# Antibody contacts on a multiphosphoryl transfer protein

The target is the multiphosphoryl transfer protein from Lentisphaerota, possibly a single domain of it: MSKTTSGIFEIINERGFHARPASLFVQQACVFDSKITVRNEATGDHADGKSLMSLLMLAAARGTKLTIVAEGTDAEEALQFLGEMIAKGFDEE

The starting antibody Fv, with its heavy (HC) and light (LC) chains each numbered sequentially: VH: QVQLQESGPGLVKPSETLSLTCSISGVSISSYNWSWIRQSPGKGLEWIGYILEGGITYYNPSLKSRLTISVDTSKNQFSLKITSVTAADTAVYYCASLPRGSKPSKDYWGQGTPVTVSS VL: EIVLTQSPATLSVSPGGRASLSCRASQSVSRALSWYQQKPGQAPRLVIYGASKLATDISPRFSGSRSGTDFNLTISRMQSGDFAVYFCQQYRNTTITFGQGTKLEIK

This is the structural model for those sequences.
Amino acid sequence: MSKTTSGIFEIINERGFHARPASLFVQQACVFDSKITVRNEATGDHADGKSLMSLLMLAAARGTKLTIVAEGTDAEEALQFLGEMIAKGFDEE
Amino acid sequence: QVQLQESGPGLVKPSETLSLTCSISGVSISSYNWSWIRQSPGKGLEWIGYILEGGITYYNPSLKSRLTISVDTSKNQFSLKITSVTAADTAVYYCASLPRGSKPSKDYWGQGTPVTVSS
Amino acid sequence: EIVLTQSPATLSVSPGGRASLSCRASQSVSRALSWYQQKPGQAPRLVIYGASKLATDISPRFSGSRSGTDFNLTISRMQSGDFAVYFCQQYRNTTITFGQGTKLEIK
């Protein structure tokens, strides 16, 4: 059954949500059927989590809080997976 | 209709560089993410690396120091180089698309090109 | 490194029968697990992605399931085109690994 779920995650890697982690986020988000929306809580801007250009326009630096909203049959799994990616700092220093 | 075709030398000498090209037709190379995979009787299927939107590469850690994957958008091609090859690099090499977007259910593969590393 | 262990190595099934193939991940891959079919002389072909979702143009006789780190591919009413080698593949995070394969052959 379709479900909507959301969570707030902080960017912790030094260079923030730049092209490399954004590309990885898109690749992983695209595996899930759910619609993924990302909101920059500092600016109020939002992005399609499956669009590299949309995500880059968020300009989310280290310390930025992002709200991820997932909507679909795999929404909880998508949110958990994508949130963990952010929490681990995209495995960057 | 999307088609991928590997090309390059079928025989490479030890210590030299293996170079392969994947030519893509039916779609712009910018529309997908792409990967190289190889297959040998001793190791089965082994991913080599992939290149994502924006030119970002990820490589198999066991091969990383010897690998380069690059894209030539003007020719709609992407390539693989493996330096300092040994007999362990003998395999059939495939180029393939990575799953994409809201329709990750369709993959495209080349036919595969055998490469032998031998003196 | 995430290791995928497939069992059995070879499975013999009569036409019309039912096959069940196993893949165990050495650590959690969530639902980031695909199954590929490979016939002799051909490239692999995606059958199942996301643990349980059918790929494009794949018969619903194929189904995938997950219990923790254990994944199964089931093929009902086996047809001649289903006898092939099957690989599981994980795509959690930045790395991709494959299982060693299960050969599904006619009994």

All structures here are computer models, and the effects on binding are predicted from them rather than measured.

## The loops around target Arg20 to Cys30

What does HC Tyr58→Ile / LC Thr94→Phe do?

Result: This variant is predicted to bind more tightly and becomes the working design. LC Thr94 rests against target Leu24, while the larger Phe also reaches Gln27, Gln28 and Met85. HC Ile58 gives up the tyrosine's packing on target Arg20 and only grazes Leu24. The new ring may outweigh that loss, though neither mutation is tested alone.

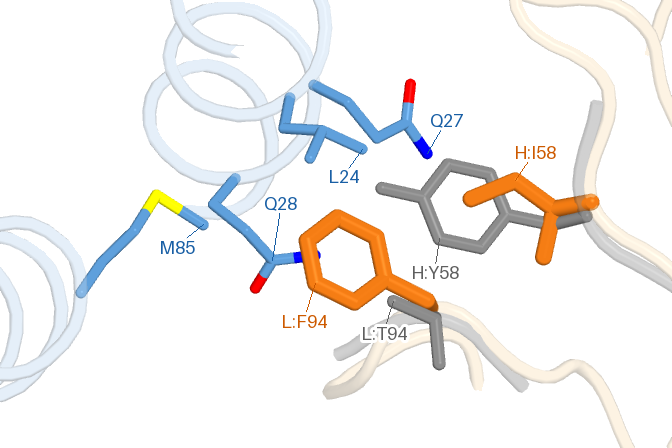
LC Thr94→Phe / HC Tyr58→Ile, with old side chains in gray overlaid on the new pose, new ones in orange, and target Leu24, Gln27, Gln28 and Met85 in blue. Here and below, any dashes link polar atoms that lie close in one sampled model; the description keeps to bonds found in a majority of the models.

How does HC Ser102→Gly / LC Arg31→Tyr fare?

Result: It is predicted to bind worse. HC Ser102 hydrogen-bonds to target Lys50 and the Cys30 backbone, whereas glycine, lacking a hydroxyl, merely brushes Cys30. LC Tyr31 gains packing on target Asp74, apparently too little to compensate.

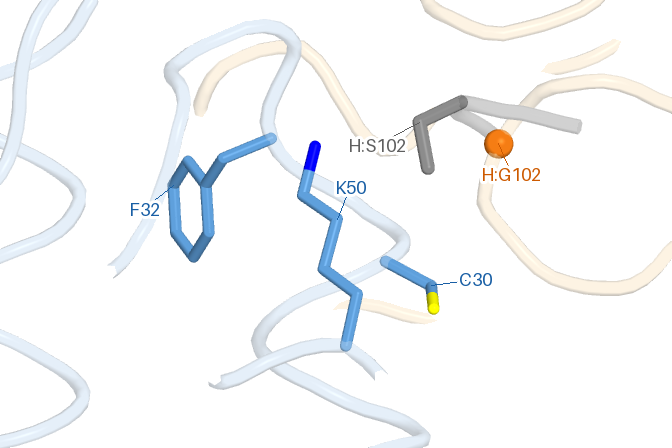
HC Ser102→Gly beside target Cys30, Phe32 and Lys50.

What about HC Asn33→Ile / HC Ser102→Arg?

Result: The pair is predicted to diminish binding. Isoleucine's nonpolar side chain cannot reproduce the hydrogen bond from HC Asn33 to target Gln27, and arginine loses the serine's bonds to target Cys30 and Lys50. A long polar side chain seems a poor substitute for a short one here.

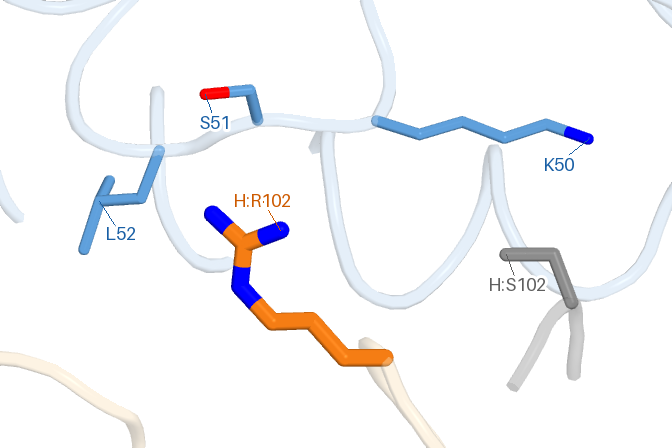
HC Ser102→Arg near target Lys50, Ser51 and Leu52, with the old binder overlaid on the new pose.

What happens with HC Leu52→Asp / HC Ile56→Thr?

Result: The variant is predicted to bind far more weakly. In the working design, HC Leu52 lies against target Ser23 and Gln27, and HC Ile56 against Arg20. Smaller, polar replacements may sacrifice that packing, but the variant has no reliable modelled placement to confirm this.

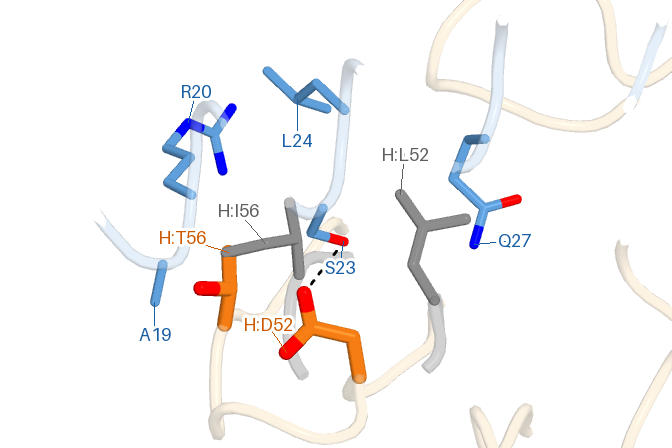
HC Leu52→Asp / HC Ile56→Thr with target Arg20, Ser23, Leu24 and Gln27.

## The light-chain loops and neighboring CDR-H3

Does HC Pro104→Tyr / LC Ser30→Gly make a difference?

Result: It is predicted to boost binding, and both mutations are kept. Neither residue at HC 104 makes steady target contact, and LC Gly30 loses the serine's hydrogen bond to target Glu77, so the direct contacts do not explain the gain. LC Arg92 newly packs against target Phe32 and Glu77, suggesting an indirect effect through loop shape.

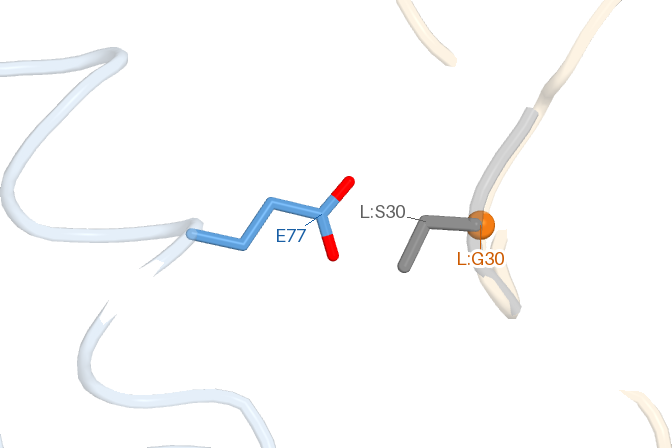
LC Ser30→Gly next to target Glu77.

What follows from LC Arg31→Tyr / LC Asn93→Pro?

Result: This combination is predicted to be deleterious. LC Tyr31 settles against target Asp74, while LC Pro93, like the asparagine, makes only glancing contact. The cost may lie elsewhere: HC Ser102 loses its bond to target Lys50, and LC Arg92 its packing on Phe32 and Glu77.

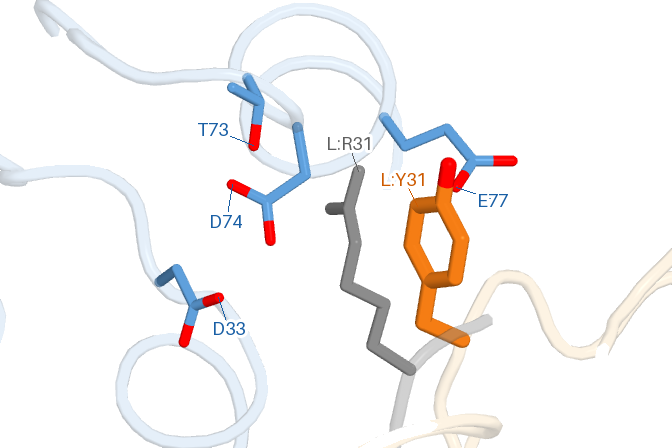
LC Arg31→Tyr among target Asp33, Thr73, Asp74 and Glu77.

How does HC Gly101→Arg / LC Asn93→Pro compare?

Result: It is predicted to bind more weakly. Both residues gain packing, HC Arg101 on target Cys30 and LC Pro93 on Gln28 and Met85. However, the backbone hydrogen bond from LC Arg92 to target Gln28 disappears, perhaps because the adjacent proline constrains the loop.

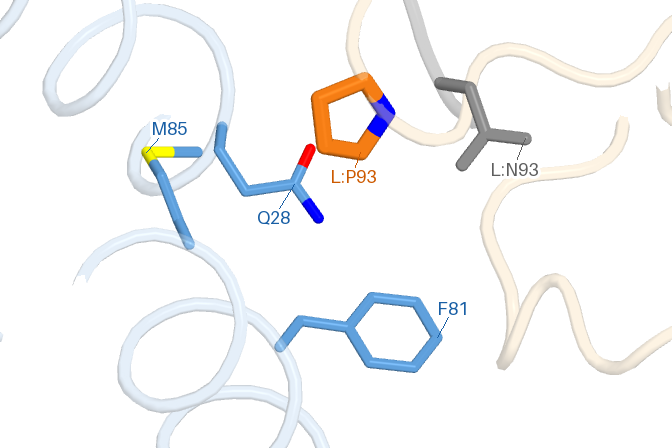
LC Asn93→Pro with target Gln28, Phe81 and Met85.

And HC Arg100→Ile / LC Asn93→Pro?

Result: The variant is predicted to bind worse. Light touches become firmer packing, with HC Ile100 on target Gln27 and LC Pro93 on Gln28 and Val31. Yet LC Arg92 loses its bond to target Gln28 and its packing on Phe32 and Glu77, which may matter more.

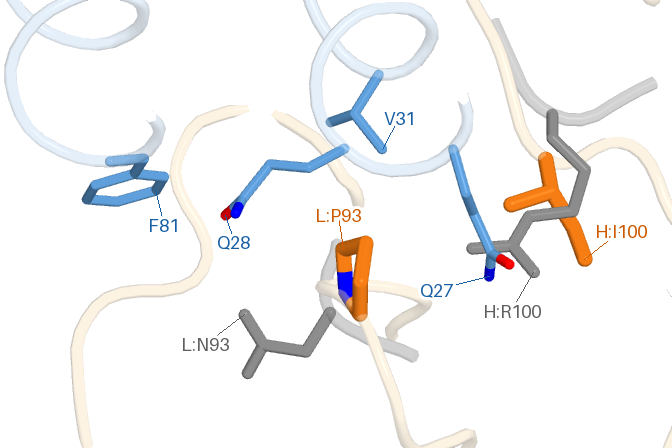
HC Arg100→Ile / LC Asn93→Pro facing target Gln27, Gln28, Val31 and Phe81.

What is the effect of LC Arg92→Thr / LC Phe94→Ser?

Result: These mutations are predicted to diminish binding. Short, neutral threonine cannot keep the arginine's salt bridge to target Glu77, and serine only skims the Leu24 and Gln28 surface that phenylalanine covers. Both losses plausibly contribute.

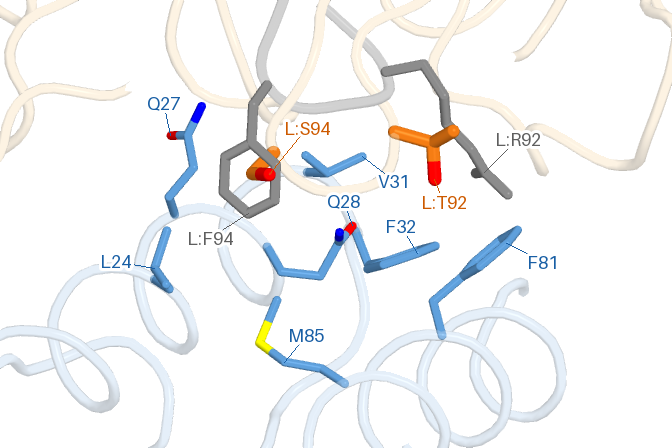
LC Arg92→Thr / LC Phe94→Ser with target Leu24, Gln28, Phe32 and Phe81.

## CDR-H3 and the loops flanking it

What comes of HC Gly101→His / HC Lys103→Ser?

Result: The change is predicted to be neutral and is not kept. Unlike glycine, histidine packs along target Val31, Phe32 and Asp33, hydrogen-bonding to Asp33 and the Val31 backbone. HC Ser103 loses the lysine's contact with target Cys30, so gains and losses may cancel.

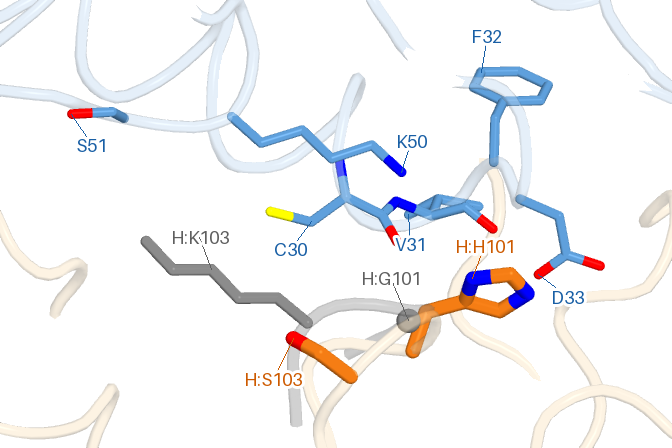
HC Gly101→His / HC Lys103→Ser beside target Cys30, Val31, Phe32 and Asp33.

How does HC Gly101→Arg / LC Arg92→Tyr perform?

Result: It is predicted to bind far worse. No dependable bound arrangement emerges, so the new contacts are unknown. Tyrosine lacks the charge that pairs LC Arg92 with target Glu77, which offers one possible explanation.

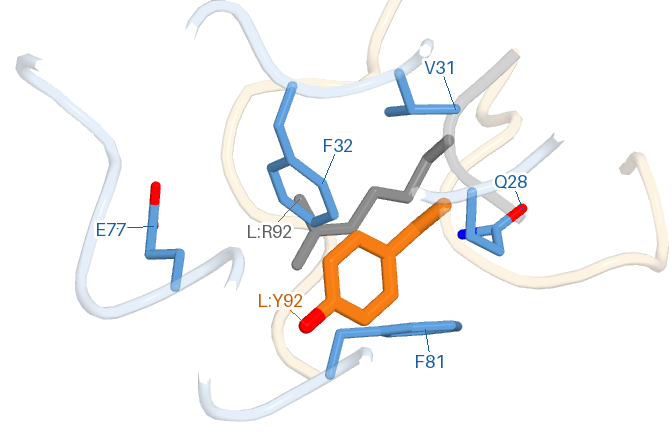
LC Arg92→Tyr near target Gln28, Phe32, Glu77 and Phe81.

What does HC Glu53→Ala / HC Ile56→Tyr bring?

Result: The pair is predicted to be strongly deleterious. Beforehand, HC Glu53 leans on target Leu52 and HC Ile56 on target Arg20. Alanine may be too short or tyrosine too bulky, but the variant's modelled position is too uncertain to tell.

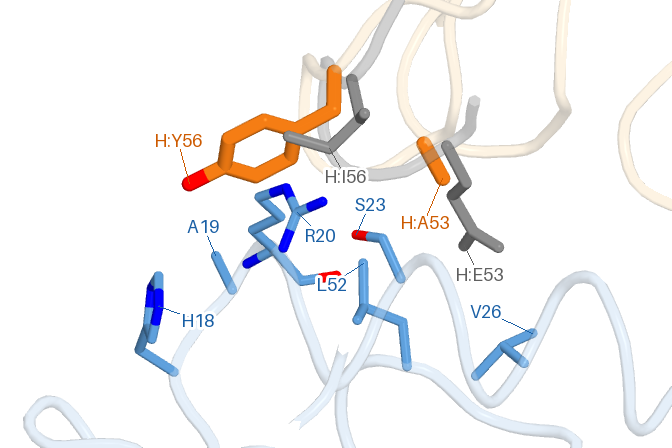
HC Glu53→Ala / HC Ile56→Tyr with target Arg20, Ser23 and Leu52.

What about HC Lys103→Val / LC Phe94→His?

Result: This variant is predicted to bind more weakly. Valine preserves the lysine's packing on target Cys30, while histidine keeps Leu24 but lets go of Gln27 and Gln28. A smaller, more polar ring probably suits this surface less well than phenylalanine.

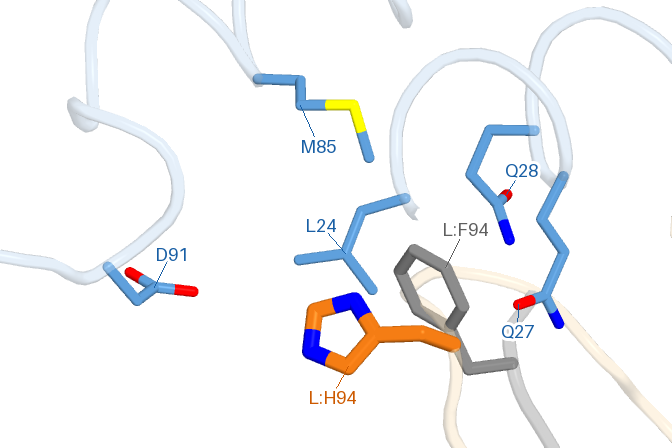
LC Phe94→His near target Leu24, Gln27, Gln28 and Met85.

What happens with HC Arg100→Ile / HC Gly101→Arg?

Result: The mutations are predicted to be beneficial and join the working design. Where their predecessors only graze the target, both new residues pack against and hydrogen-bond to Gln27, HC Ile100 through its backbone. HC Arg101 also meets target Cys30, and HC Ser102 gains a bond to Asp33, although HC Asn33 loses its bond to Gln27. Each mutation appears earlier in a losing variant with LC Pro93, a reminder that a pair's outcome is no verdict on either member.

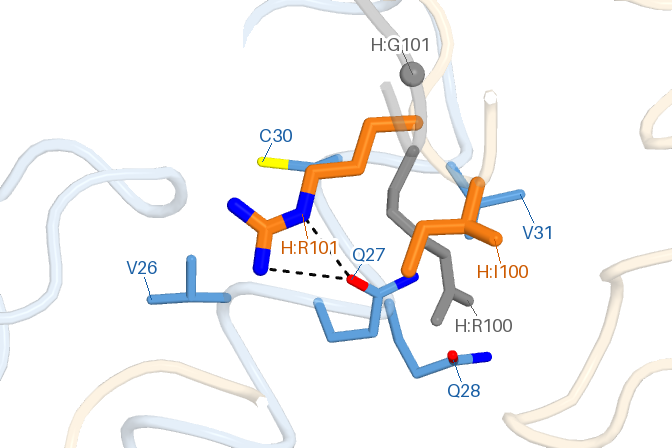
HC Arg100→Ile / HC Gly101→Arg alongside target Gln27, Cys30 and Val31.

How does HC Leu52→Ile / HC Ser102→Gly turn out?

Result: It is predicted to diminish binding. HC Ile52 extends the leucine's packing from target Gln27 to Ser23 and Leu24, but glycine forfeits the serine's hydrogen bonds to target Cys30, Phe32 and Asp33. As in the earlier replacements, losing the serine is the likelier cause.

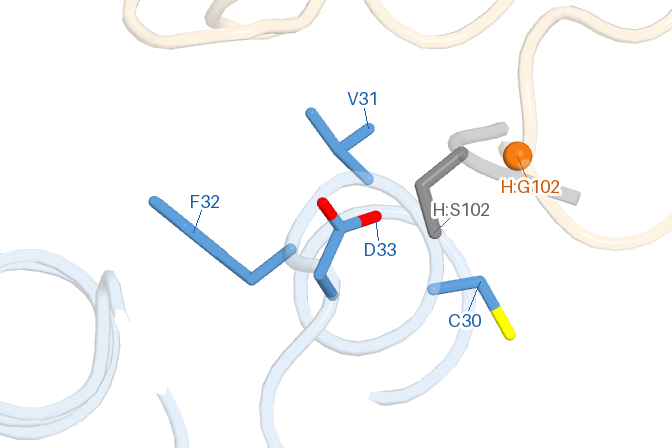
HC Ser102→Gly with target Cys30, Val31, Phe32 and Asp33.

## The interface rim and CDR-L3

What does HC Lys106→Leu / LC Arg31→Tyr do?

Result: The variant is predicted to bind much more weakly. Neither original residue steadily touches the target, and the new complex cannot be modelled with confidence, so contacts leave this drop unexplained.

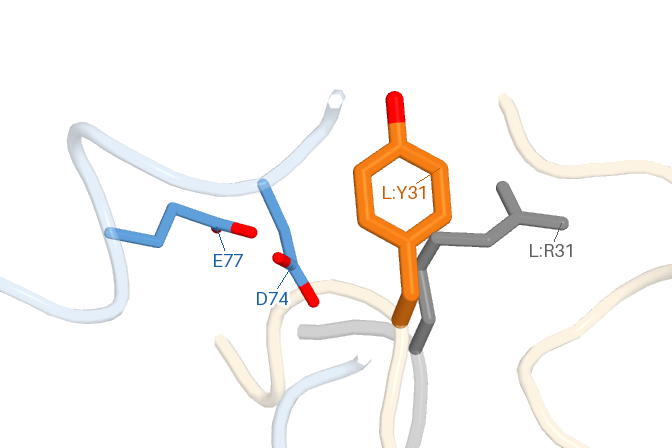
LC Arg31→Tyr near target Asp74 and Glu77.

How does LC Arg31→Tyr / LC Asn93→Pro fare in the current working design?

Result: Again it is predicted to bind worse. LC Tyr31 reaches target Asp74, and LC Pro93 trades the asparagine's contact with Phe81 for Gln27, Gln28 and Val31. LC Arg92 loses its Phe32 packing and Glu77 salt bridge, though that alone may not account for the outcome.

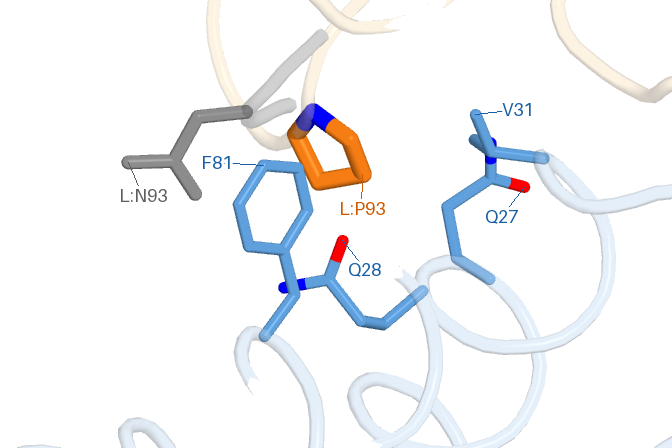
LC Asn93→Pro facing target Gln27, Gln28, Val31 and Phe81.

And HC Ser30→Asp / LC Asn93→Pro?

Result: It is predicted to bind about as well, leaving the working design unchanged. HC 30 has no steady target contact before or after. LC Pro93 makes the same trade and LC Arg92 suffers the same losses, but the retained LC Arg31 now hydrogen-bonds to target Thr73. Proline thus seems tolerable in some settings, which casts suspicion on LC Tyr31 in the previous variant.

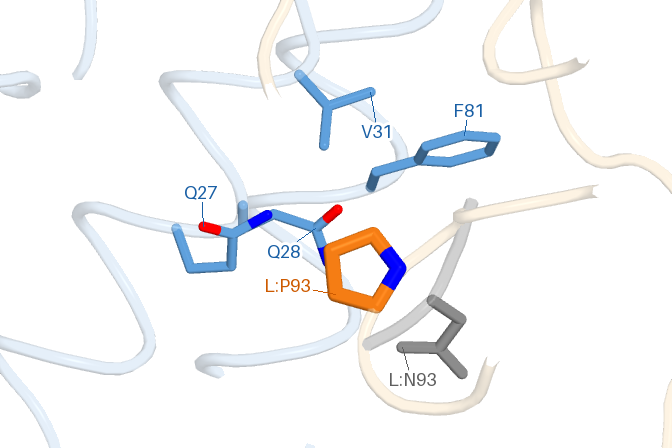
LC Asn93→Pro beside target Gln27, Gln28, Val31 and Phe81.

## The whole interface

The best design carries HC Tyr58→Ile / HC Arg100→Ile / HC Gly101→Arg / HC Pro104→Tyr / LC Ser30→Gly / LC Thr94→Phe. It is predicted to bind far more tightly than the starting antibody, with moderate confidence in the modelled interface.

Its sequence is: VH: QVQLQESGPGLVKPSETLSLTCSISGVSISSYNWSWIRQSPGKGLEWIGYILEGGITIYNPSLKSRLTISVDTSKNQFSLKITSVTAADTAVYYCASLPIRSKYSKDYWGQGTPVTVSS VL: EIVLTQSPATLSVSPGGRASLSCRASQSVGRALSWYQQKPGQAPRLVIYGASKLATDISPRFSGSRSGTDFNLTISRMQSGDFAVYFCQQYRNFTITFGQGTKLEIK

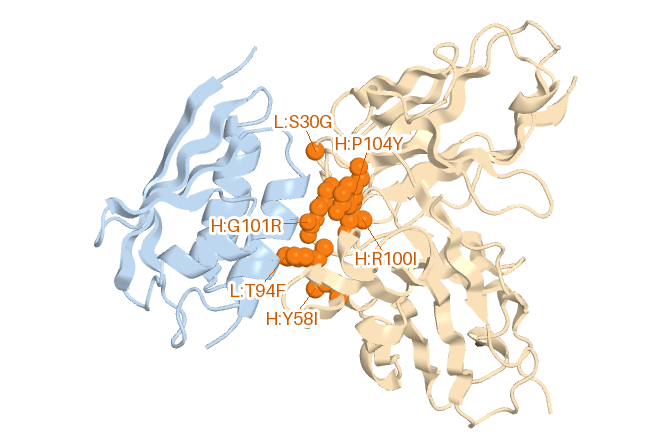
The final complex, with the target in pale blue, the binder in pale orange and side chains that differ from the start as orange spheres.

The predictions favor a binder that covers the target's helical surface from Arg20 to Val31 and hydrogen-bonds to the adjoining loop. Because mutations come in pairs, individual preferences remain inferences. In CDR-H3, they point to hydrophobic HC Ile100 and long, polar HC Arg101 against target Gln27, with a small hydroxyl side chain at HC 102 for Cys30, Phe32 and Asp33. In CDR-L3, they favor a nonpolar aromatic ring at LC 94 over target Leu24, Gln27, Gln28 and Met85, and a long, positive side chain at LC 92 for Glu77. CDR-H2 does best keeping aliphatic HC Leu52 and Ile56 alongside Glu53.

The predictions argue against replacing HC Ser102 or LC Arg92, shrinking LC Phe94, making HC 52 and 56 polar together, or placing tyrosine at LC 31. Proline at LC 93 never features in an improvement: whatever packing it adds, its neighbor LC Arg92 gives up some of its hold on the target.